The target is aspartyl beta-hydroxylase from Sphingomonadaceae.

Target sequence: MSAPELQRQLGTCERHERFSAQAMAAAGRLGLTLAPDALAPRARARAASVVPTPAWPPLEWLPVRIVDSDDGPLVDWAYFGDDPLKDSFFEDSMQRALARPFNRVFRHVTKLDDFIDNAPDDGAAAPLRGLVYHMSRCGSTLVAQMLGALPATLSLSEPGPFDAAVRLAMAGAGLRGDRGTALLRAMASALGRARHGERQCFIKLDSWHILAFPLIHAALPHVPWVYLFRDPVEVLVSQMRMRGYQTVPSLVPGGLYGIDDDLPGPEDLCARIFAKHHEAAIQALARWHGLVIDYADLPEAFVDRIAPHFRLSLTCAERAAVERAGRWDAKAPADLFVPDSAQKQHRASRAVLEAVRRNLRDLHAELGRRLIRPQPHPH

Starting binder: MTRKEKRKIMKDMYEQYLENKEKIREFIKKHDLDDPENREELEKMLKDVTYFLKKMMYFYMEFL

Predicted structure:
């Protein structure tokens, strides 16, 4: 059995007993003696306790975190095999991979400088064909799911390691200019590794990443991009029912929201956050060729506008697959997608309506005007 | 990121997570779950809070 075949055999074991039995059998075939507790059940060791390896791991490994250490930042990797990453979010796929016994025993860690400097130039990454920016709760997961329904396509939904790379590059400590953009390119390549015959890759970003647009665009200047938005009353009603992590202002580096410790009530807080997202999107659209999409036009706008903008020529079978994916709730793929705009408008409180009027009304109108106007040419 | 900034993020996320769980408890107390519309709403709330927890745990691990 080849080393890649052995790694896949061991790396796909879901239960410790099967993993242990197969690892012992492989050790026996190789003439290896294992220490008595080498395969004992264990928690996954901290990345900082693993001796770093300068090279990237084999193709079927993906980065999962960037962590601090006494010797600088480390990239922690995990074995994914040929997992097509079809969960609604990268975090779901990562947690499933990290639960497997192989990933608790076998480790690969690279120093951040080695991660950047030793990125392979072998074309193993699927070409990155599009970036999805969004305001939050505006159909971005639905769009990522429709992209993921395409054959030979890797759809990365809010990948934590890319977010970590953006945060580091924005902090600037030891990541001046070209190093920061090199980090983002290396991370996109590592996450975009074509492990299952993928021929294209898309990233749906975290909602705050629109605030980092100049950095991300400098790293990926030729990748087409979209910005998804929705009626701000509907977004705030959704957030007031159940606040998303995206509305925790301390999460965003460097005070980019400009919100101090005396926070307004939750309606105004969320509205100010989304106003900053819209302001950044409008600034990006003023300089660069991008596409805006209103939630109200989904799912149809995927086929009619997003696919052409990303230069996708959909076959009849691909269109049908996308349309089927567009009918399911992305957070619960077994559920049918049901637009809820009327319910959201009906349930809006006075506080929500006032927060929208103060913070979002004019910005939303500006984005709406861009739905039908030609984009300015890039300068 | 400073240690102070990391600690504030972890605290703020945890506090919001606890508020989200309380909203679910209140919804269960106040609504008839034999009503399909109420079951559907609860499912959405549970999916949202589960995702929040996953991201919070990711940040805890990233900051360790």
């Amino acid at each position: 059995m080849s080393a890649p075949e052995l790694q896949r055999q061991l790396g796909t074991c879901e239960r410790h007993e099967r993993f242990s039995a197969q690892a012992m059998a492989a050790a026996g075939r190789l003439g290896l003696t294992l220490a008595p507790d080498a395969l004992a059940p264990r928690a996954r060791a901290r990345a900082a306790s693993v001796v770093p390896t300068p090279a990237w791991p084999p193709l079927e490994w993906l980065p999962v975190r960037i962590v601090d250490s006494d010797d600088g930042p480390l990239v922690d990797w995990a074995y994914f095999g040929d997992d097509p990453l079809k969960d609604s979010f990268f975090e779901d796929s990562m947690q499933r991979a990290l639960a497997r016994p192989f990933n608790r025993v076998f480790r690969h860690v690279t120093k951040l400088d080695d991660f950047i400097d030793n990125a392979p130039d072998d074309g193993a990454a699927a070409p990155l064909r599009g970036l999805v920016y969004h305001m939050s709760r505006c159909g971005s997961t639905l769009v990522a799911q429709m992209l993921g329904a395409l054959p030979a396509t890797l759809s990365l939904s809010e990948p934590g390691p890319f977010d970590a790379a953006v945060r580091l590059a924005m902090a600037g400590a030891g990541l001046r200019g070209d190093r920061g953009t090199a980090l983002l390119r290396a991370m996109a390549s590592a996450l975009g590794r074509a492990r299952h015959g993928e021929r294209q890759c898309f990233i749906k970003l975290d909602s705050w990443h629109i605030l980092a647009f100049p950095l991300i665009h400098a790293a990926l200047p030729h990748v087409p991009w979209v910005y998804l938005f929705r009626d701000p009353v509907e977004v705030l009603v959704s957030q007031m029912r159940m606040r998303g992590y995206q509305t925790v202002p301390s999460l965003v580096p460097g005070g980019l929201y400009g919100i101090d410790d005396d926070l307004p009530g939750p309606e105004d807080l969320c509205a100010r956050i989304f106003a900053k997202h819209h302001e950044a999107a409008i600034q990006a659209l003023a300089r660069w060729h991008g596409l805006v999409i209103d939630y109200a036009d989904l799912p149809e706008a995927f086929v009619d506008r997003i696919a052409p903008h990303f230069r996708l020529s959909l076959t009849c079978a691909e269109r049908a697959a996308v349309e089927r994916a567009g009918r399911w709730d992305a957070k619960a793929p077994a559920d049918l997608f049901v637009p809820d705009s009327a319910q959201k408008q009906h349930r809006a409180s006075r506080a929500v309506l006032e927060a929208v009027r103060r913070n979002l009304r004019d910005l939303h109108a500006e984005l709406g005007r861009r739905l039908i106007r030609p984009q300015p040419h890039p300068h | 990121m400073t240690r102070k900034e990391k600690r504030k993020i972890m605290k703020d996320m945890y506090e919001q997570y606890l508020e989200n769980k309380e909203k679910i408890r209140e919804f269960i107390k106040k609504h008839d779950l034999d009503d399909p519309e109420n079951r559907e709403e609860l499912e959405k709330m549970l999916k949202d809070v589960t995702y929040f927890l996953k991201k919070m745990m990711y940040f805890y691990m990233e900051f360790l």

All structures and binding outcomes here are computed predictions, not measurements.

What does I9N/K54E do to the starting binder? I9, in its first helix, rests against target S250 and L251, while K54, in its second, touches target E91 and Q95 and forms a salt bridge with D92. The mutant is predicted to diminish binding greatly, and no reliable bound arrangement emerges. Plausibly, asparagine is too polar for the leucine surface, or glutamate is repelled by the target's acids.

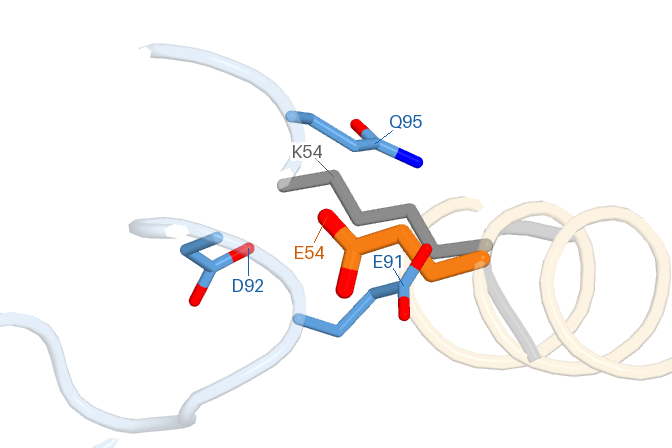
K54E overlaid on the earlier design's pose near target E91, D92 and Q95, with the old side chain gray, the new one orange and target residues blue. Only one of the repeated predictions is pictured each time, with dashes for its possible hydrogen bonds; a bond that most other predictions lack is treated as absent in the text.

How does F52N/E62Q fare? In the binder's second helix, F52 lies against target loop residues G244 and Y245, and E62 only grazes the strand from R65 to V67. This is a far poorer predicted binder. N52 hydrogen-bonds to the backbone of target R243 and Y245, while Q62 meets R65 and bonds to the I66 backbone. The new polar links may not make up for losing a broad aromatic face.

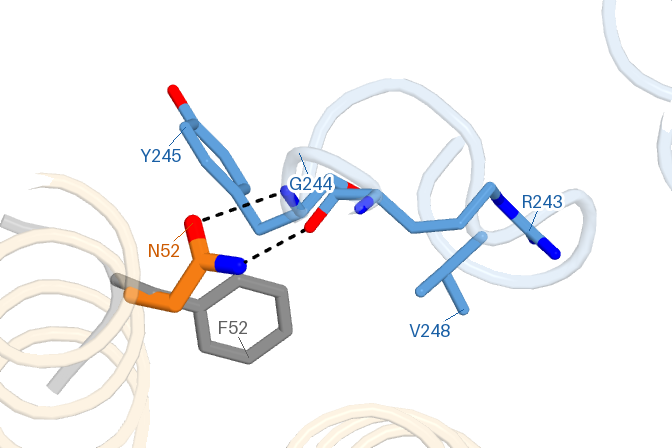
F52N beside target R243, G244, Y245 and V248.

What about F52I/Y58S/E62Q? Besides binder positions 52 and 62, this changes Y58, which contacts target R65, E91, M94 and G160 and hydrogen-bonds to the G160 backbone. The modelled interaction gets much weaker, with no dependable placement on the target. Removing both aromatic rings probably leaves too little surface to seat the second helix.

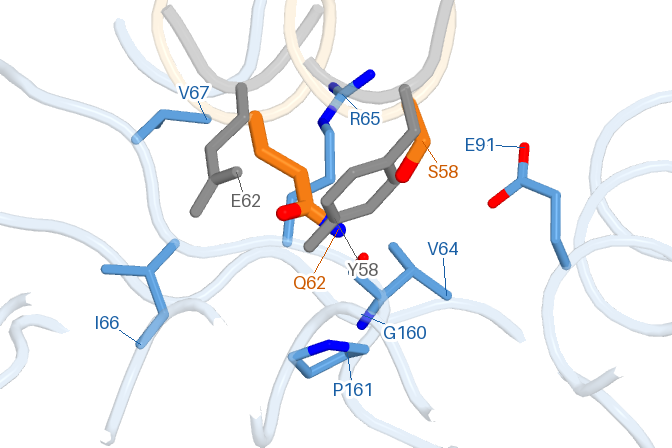
Y58S/E62Q overlaid on the earlier pose, with target V64 to V67, E91 and G160.

What happens with K44E/E62Q? Binder K44, early in the second helix, only brushes target R241 and D340, and E62 is similarly loose against the target strand. The predicted effect is positive, and this mutant becomes the running best. E44 touches target K331, while Q62 lies against R65 and hydrogen-bonds to the I66 backbone. Binder K55 also gains a salt bridge with target E91, and Y58 now bonds to the V64 backbone. An acid near a lysine and an amide along a strand both make chemical sense, but neither replacement can be credited alone.

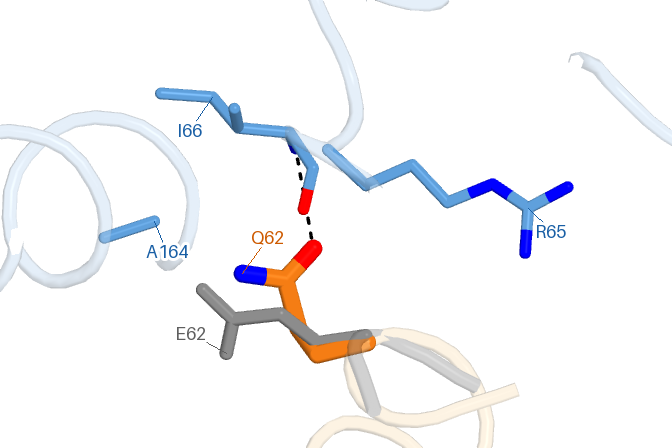
E62Q with target R65, I66 and A164.

How does D12A/K23D compare with the running best? In the binder's first helix, D12 hydrogen-bonds to target S250, and K23 to the M240 backbone. The mutant scores far below it in predicted binding. A12 scarcely reaches target V248, D23 rests on M242, and binder Q16 loses its hydrogen bond to R243. Neither new side chain keeps the old bond, which likely loosens this helix.

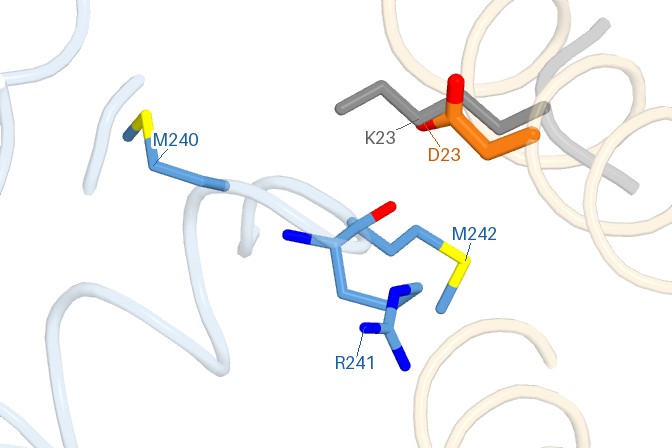
K23D next to target M240, R241 and M242.

What comes of M13A/D48W? M13, in the binder's first helix, contacts target L251. D48, in the second, forms salt bridges with target R137 and R241 and touches M242. The modelled interaction gets weaker. A13 loses L251, while W48 lies against R137 and M242 without the salt bridges. Alanine may leave a hydrophobic gap, or tryptophan may be too bulky here.

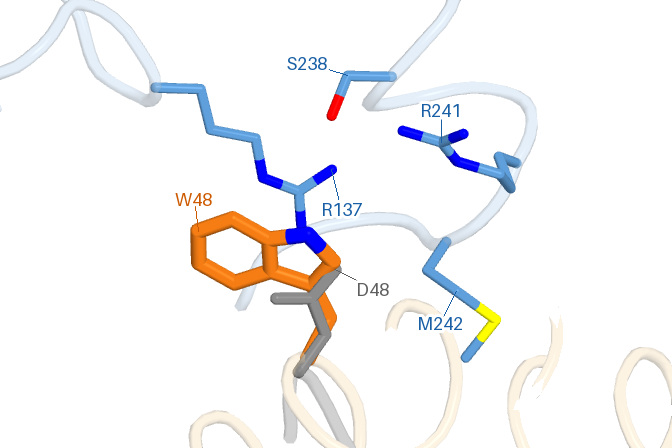
D48W among target R137, S238, R241 and M242.

Where does K8G/K55V lead? Binder K8, in the first helix, touches target S250. K55, in the second, contacts target Y245, pairs with E91 and hydrogen-bonds to the E158 backbone. Predicted binding diminishes sharply, and the complex cannot be modelled with confidence. Valine has neither the reach nor the charge for this acidic patch, and glycine may destabilize the first helix.

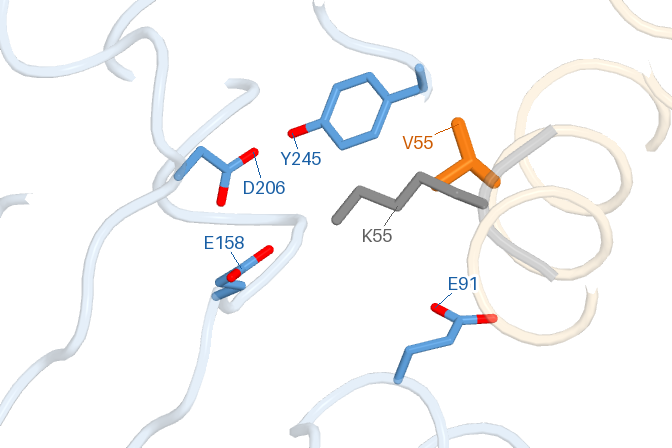
K55V with target E91, E158, D206 and Y245.

What is the effect of I9V/N20H/Y58F? Binder I9 sits on target S250 and L251, and N20, further along the first helix, touches M242 and bonds to the R243 backbone. Binder Y58 contacts target E91, M94 and G160 and bonds to the V64 backbone. The predicted effect is strongly negative. V9 and H20 keep their partners, but F58 loses V64 and E91, and binder K55 loses its links to E91 and the E158 backbone. The missing tyrosine hydroxyl is a reasonable, though unproven, explanation.

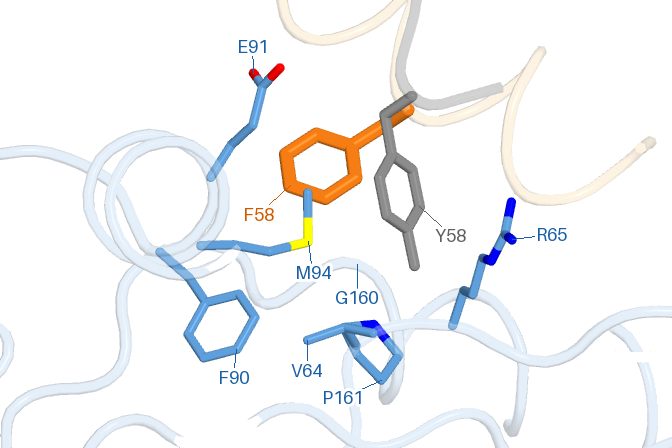
Y58F among target V64, R65, E91, M94 and G160.

How does M13L/F52L turn out? Binder M13 touches target L251, and F52 spans G244, Y245 and V248. The result is a much poorer predicted binder. L13 keeps L251 and adds Y245, but L52 retains only Y245, and binder K55 again parts from target E91. With asparagine and isoleucine at 52 also appearing in weaker mutants, the loop seems to favor a flat ring over mere hydrophobicity, though each came with other replacements.

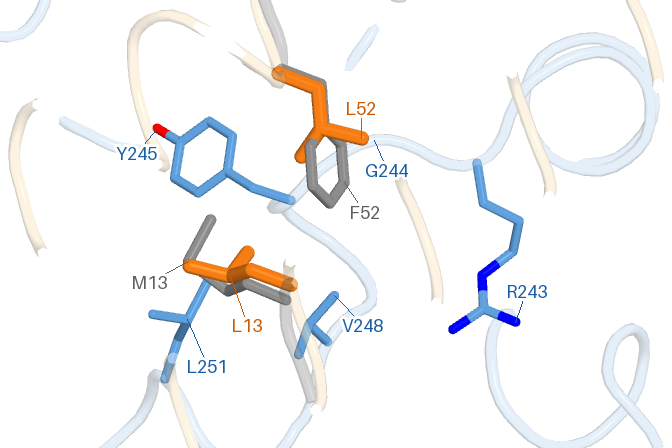
M13L/F52L with target R243 to Y245, V248 and L251.

What does K23M/K55Y bring? Binder K23 bonds to the target's M240 backbone, and K55 engages E91, E158 and Y245. The modelled interaction weakens greatly, leaving no trustworthy pose. Methionine cannot donate that side-chain hydrogen bond, and tyrosine, like valine before it, offers the target's acids no positive charge. Either loss could be responsible.

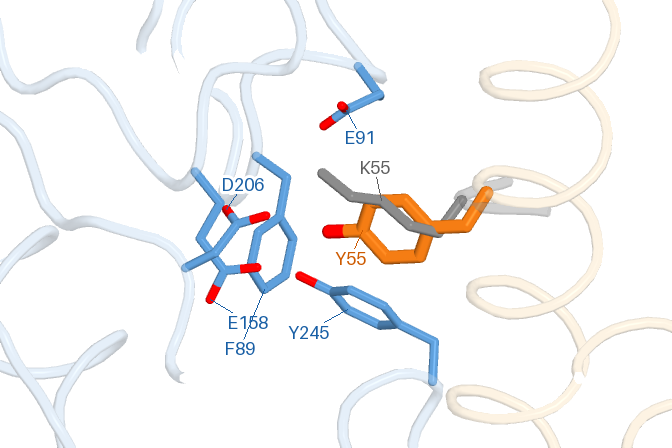
K55Y overlaid on the earlier pose, with target F89, E91, E158, D206 and Y245.

What follows from K6P/E40F/Y51E? K6, early in the binder's first helix, forms a salt bridge with target D68. In the second helix, E40 touches target K331, and Y51 lies against F89 and Y245 and hydrogen-bonds to E158. The mutant is predicted to diminish binding markedly. P6 makes no lasting contact, F40 skims target A332, and E51 hardly reaches the aromatic rings. Proline may disrupt the helix, and glutamate at 51 probably suits neither those rings nor the nearby acids.

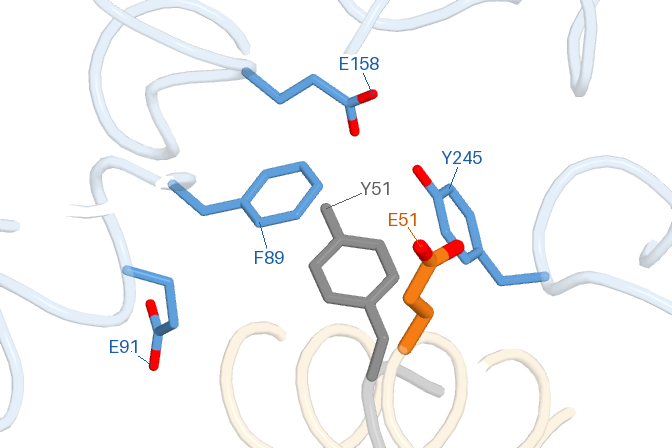
Y51E with target F89, E91, E158 and Y245.

How does I9M/D12S/E40L do? Binder I9 contacts target S250 and L251, D12 bonds to S250, and E40 touches K331. The predicted effect is negative. M9 keeps its partners, but S12 loses the hydrogen bond, L40 only brushes target D335, and binder M13 slips off L251. As with alanine at 12, losing the bond to S250 may contribute.

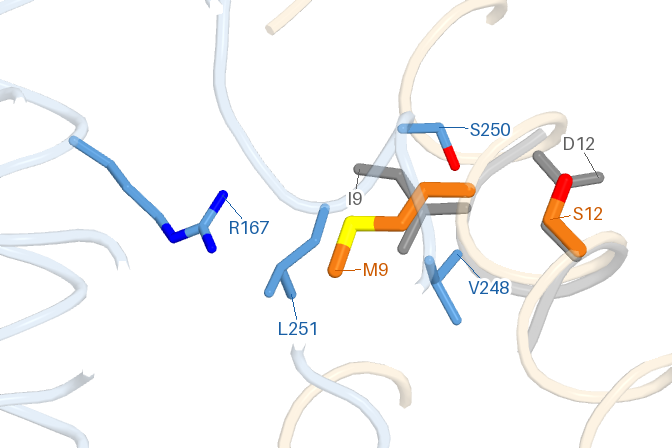
I9M/D12S near target R167, V248, S250 and L251.

What does D48H/M57S/M61F change? In the binder's second helix, D48 pairs with target R137 and R241, M57 has no persistent partner, and M61 touches R65 and M94, with a backbone hydrogen bond to R65. The mutant is predicted to boost binding and becomes the running best. F61 keeps its predecessor's contacts and adds target V64 and L98. H48 lies against R137 and M242 without salt bridges, S57 stays clear of the target, and binder K55 gains a salt bridge with E158. Fuller coverage of a hydrophobic patch by F61 is a likely reason, although that replacement is not isolated. The salt bridges at 48 appear dispensable in this setting.

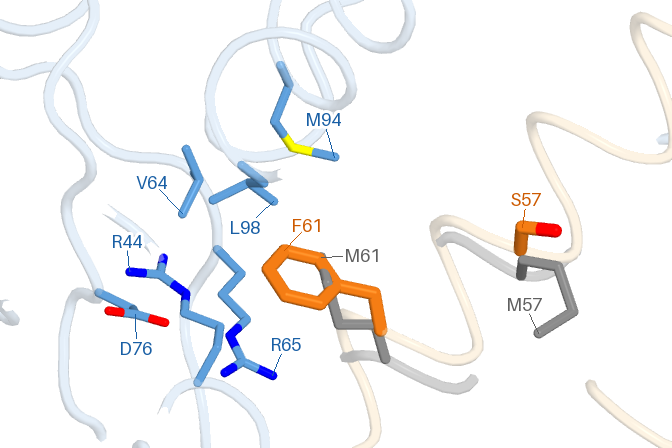
M57S/M61F with target R44, V64, R65, D76, M94 and L98.

Which design is best overall? It carries K44E/D48H/M57S/M61F/E62Q and is a far better predicted binder than the start, with a confidently modelled interface.

Final binder: MTRKEKRKIMKDMYEQYLENKEKIREFIKKHDLDDPENREELEEMLKHVTYFLKKMSYFYFQFL

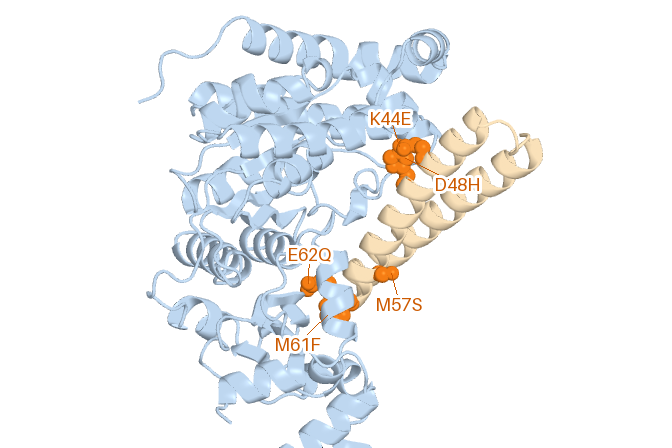
The whole final complex, with the target pale blue, the binder pale orange and side chains that differ from the start as orange spheres.

What does this target want from a binder? The predictions favor aromatic side chains along the second helix: Y51 against target F89 and Y245, F52 on the G244 to V248 loop, Y58 by M94 and the V64 backbone, and F61 over V64, M94 and L98. They favor lysines at binder positions 54 and 55, facing target D92, E91 and E158, and accept glutamate at 44, histidine at 48 and glutamine at 62. On the first helix, they favor hydrophobic I9 and M13 against target L251, with D12, Q16, N20 and K23 hydrogen-bonding to S250, R243 and the M240 backbone.

Since every mutant combines replacements, single-position lessons remain inferences. Still, the predictions argue against shrinking the aromatic residues, removing positive charge opposite the acidic patch, giving up the first helix's hydrogen bonds, or putting glycine or proline into that helix.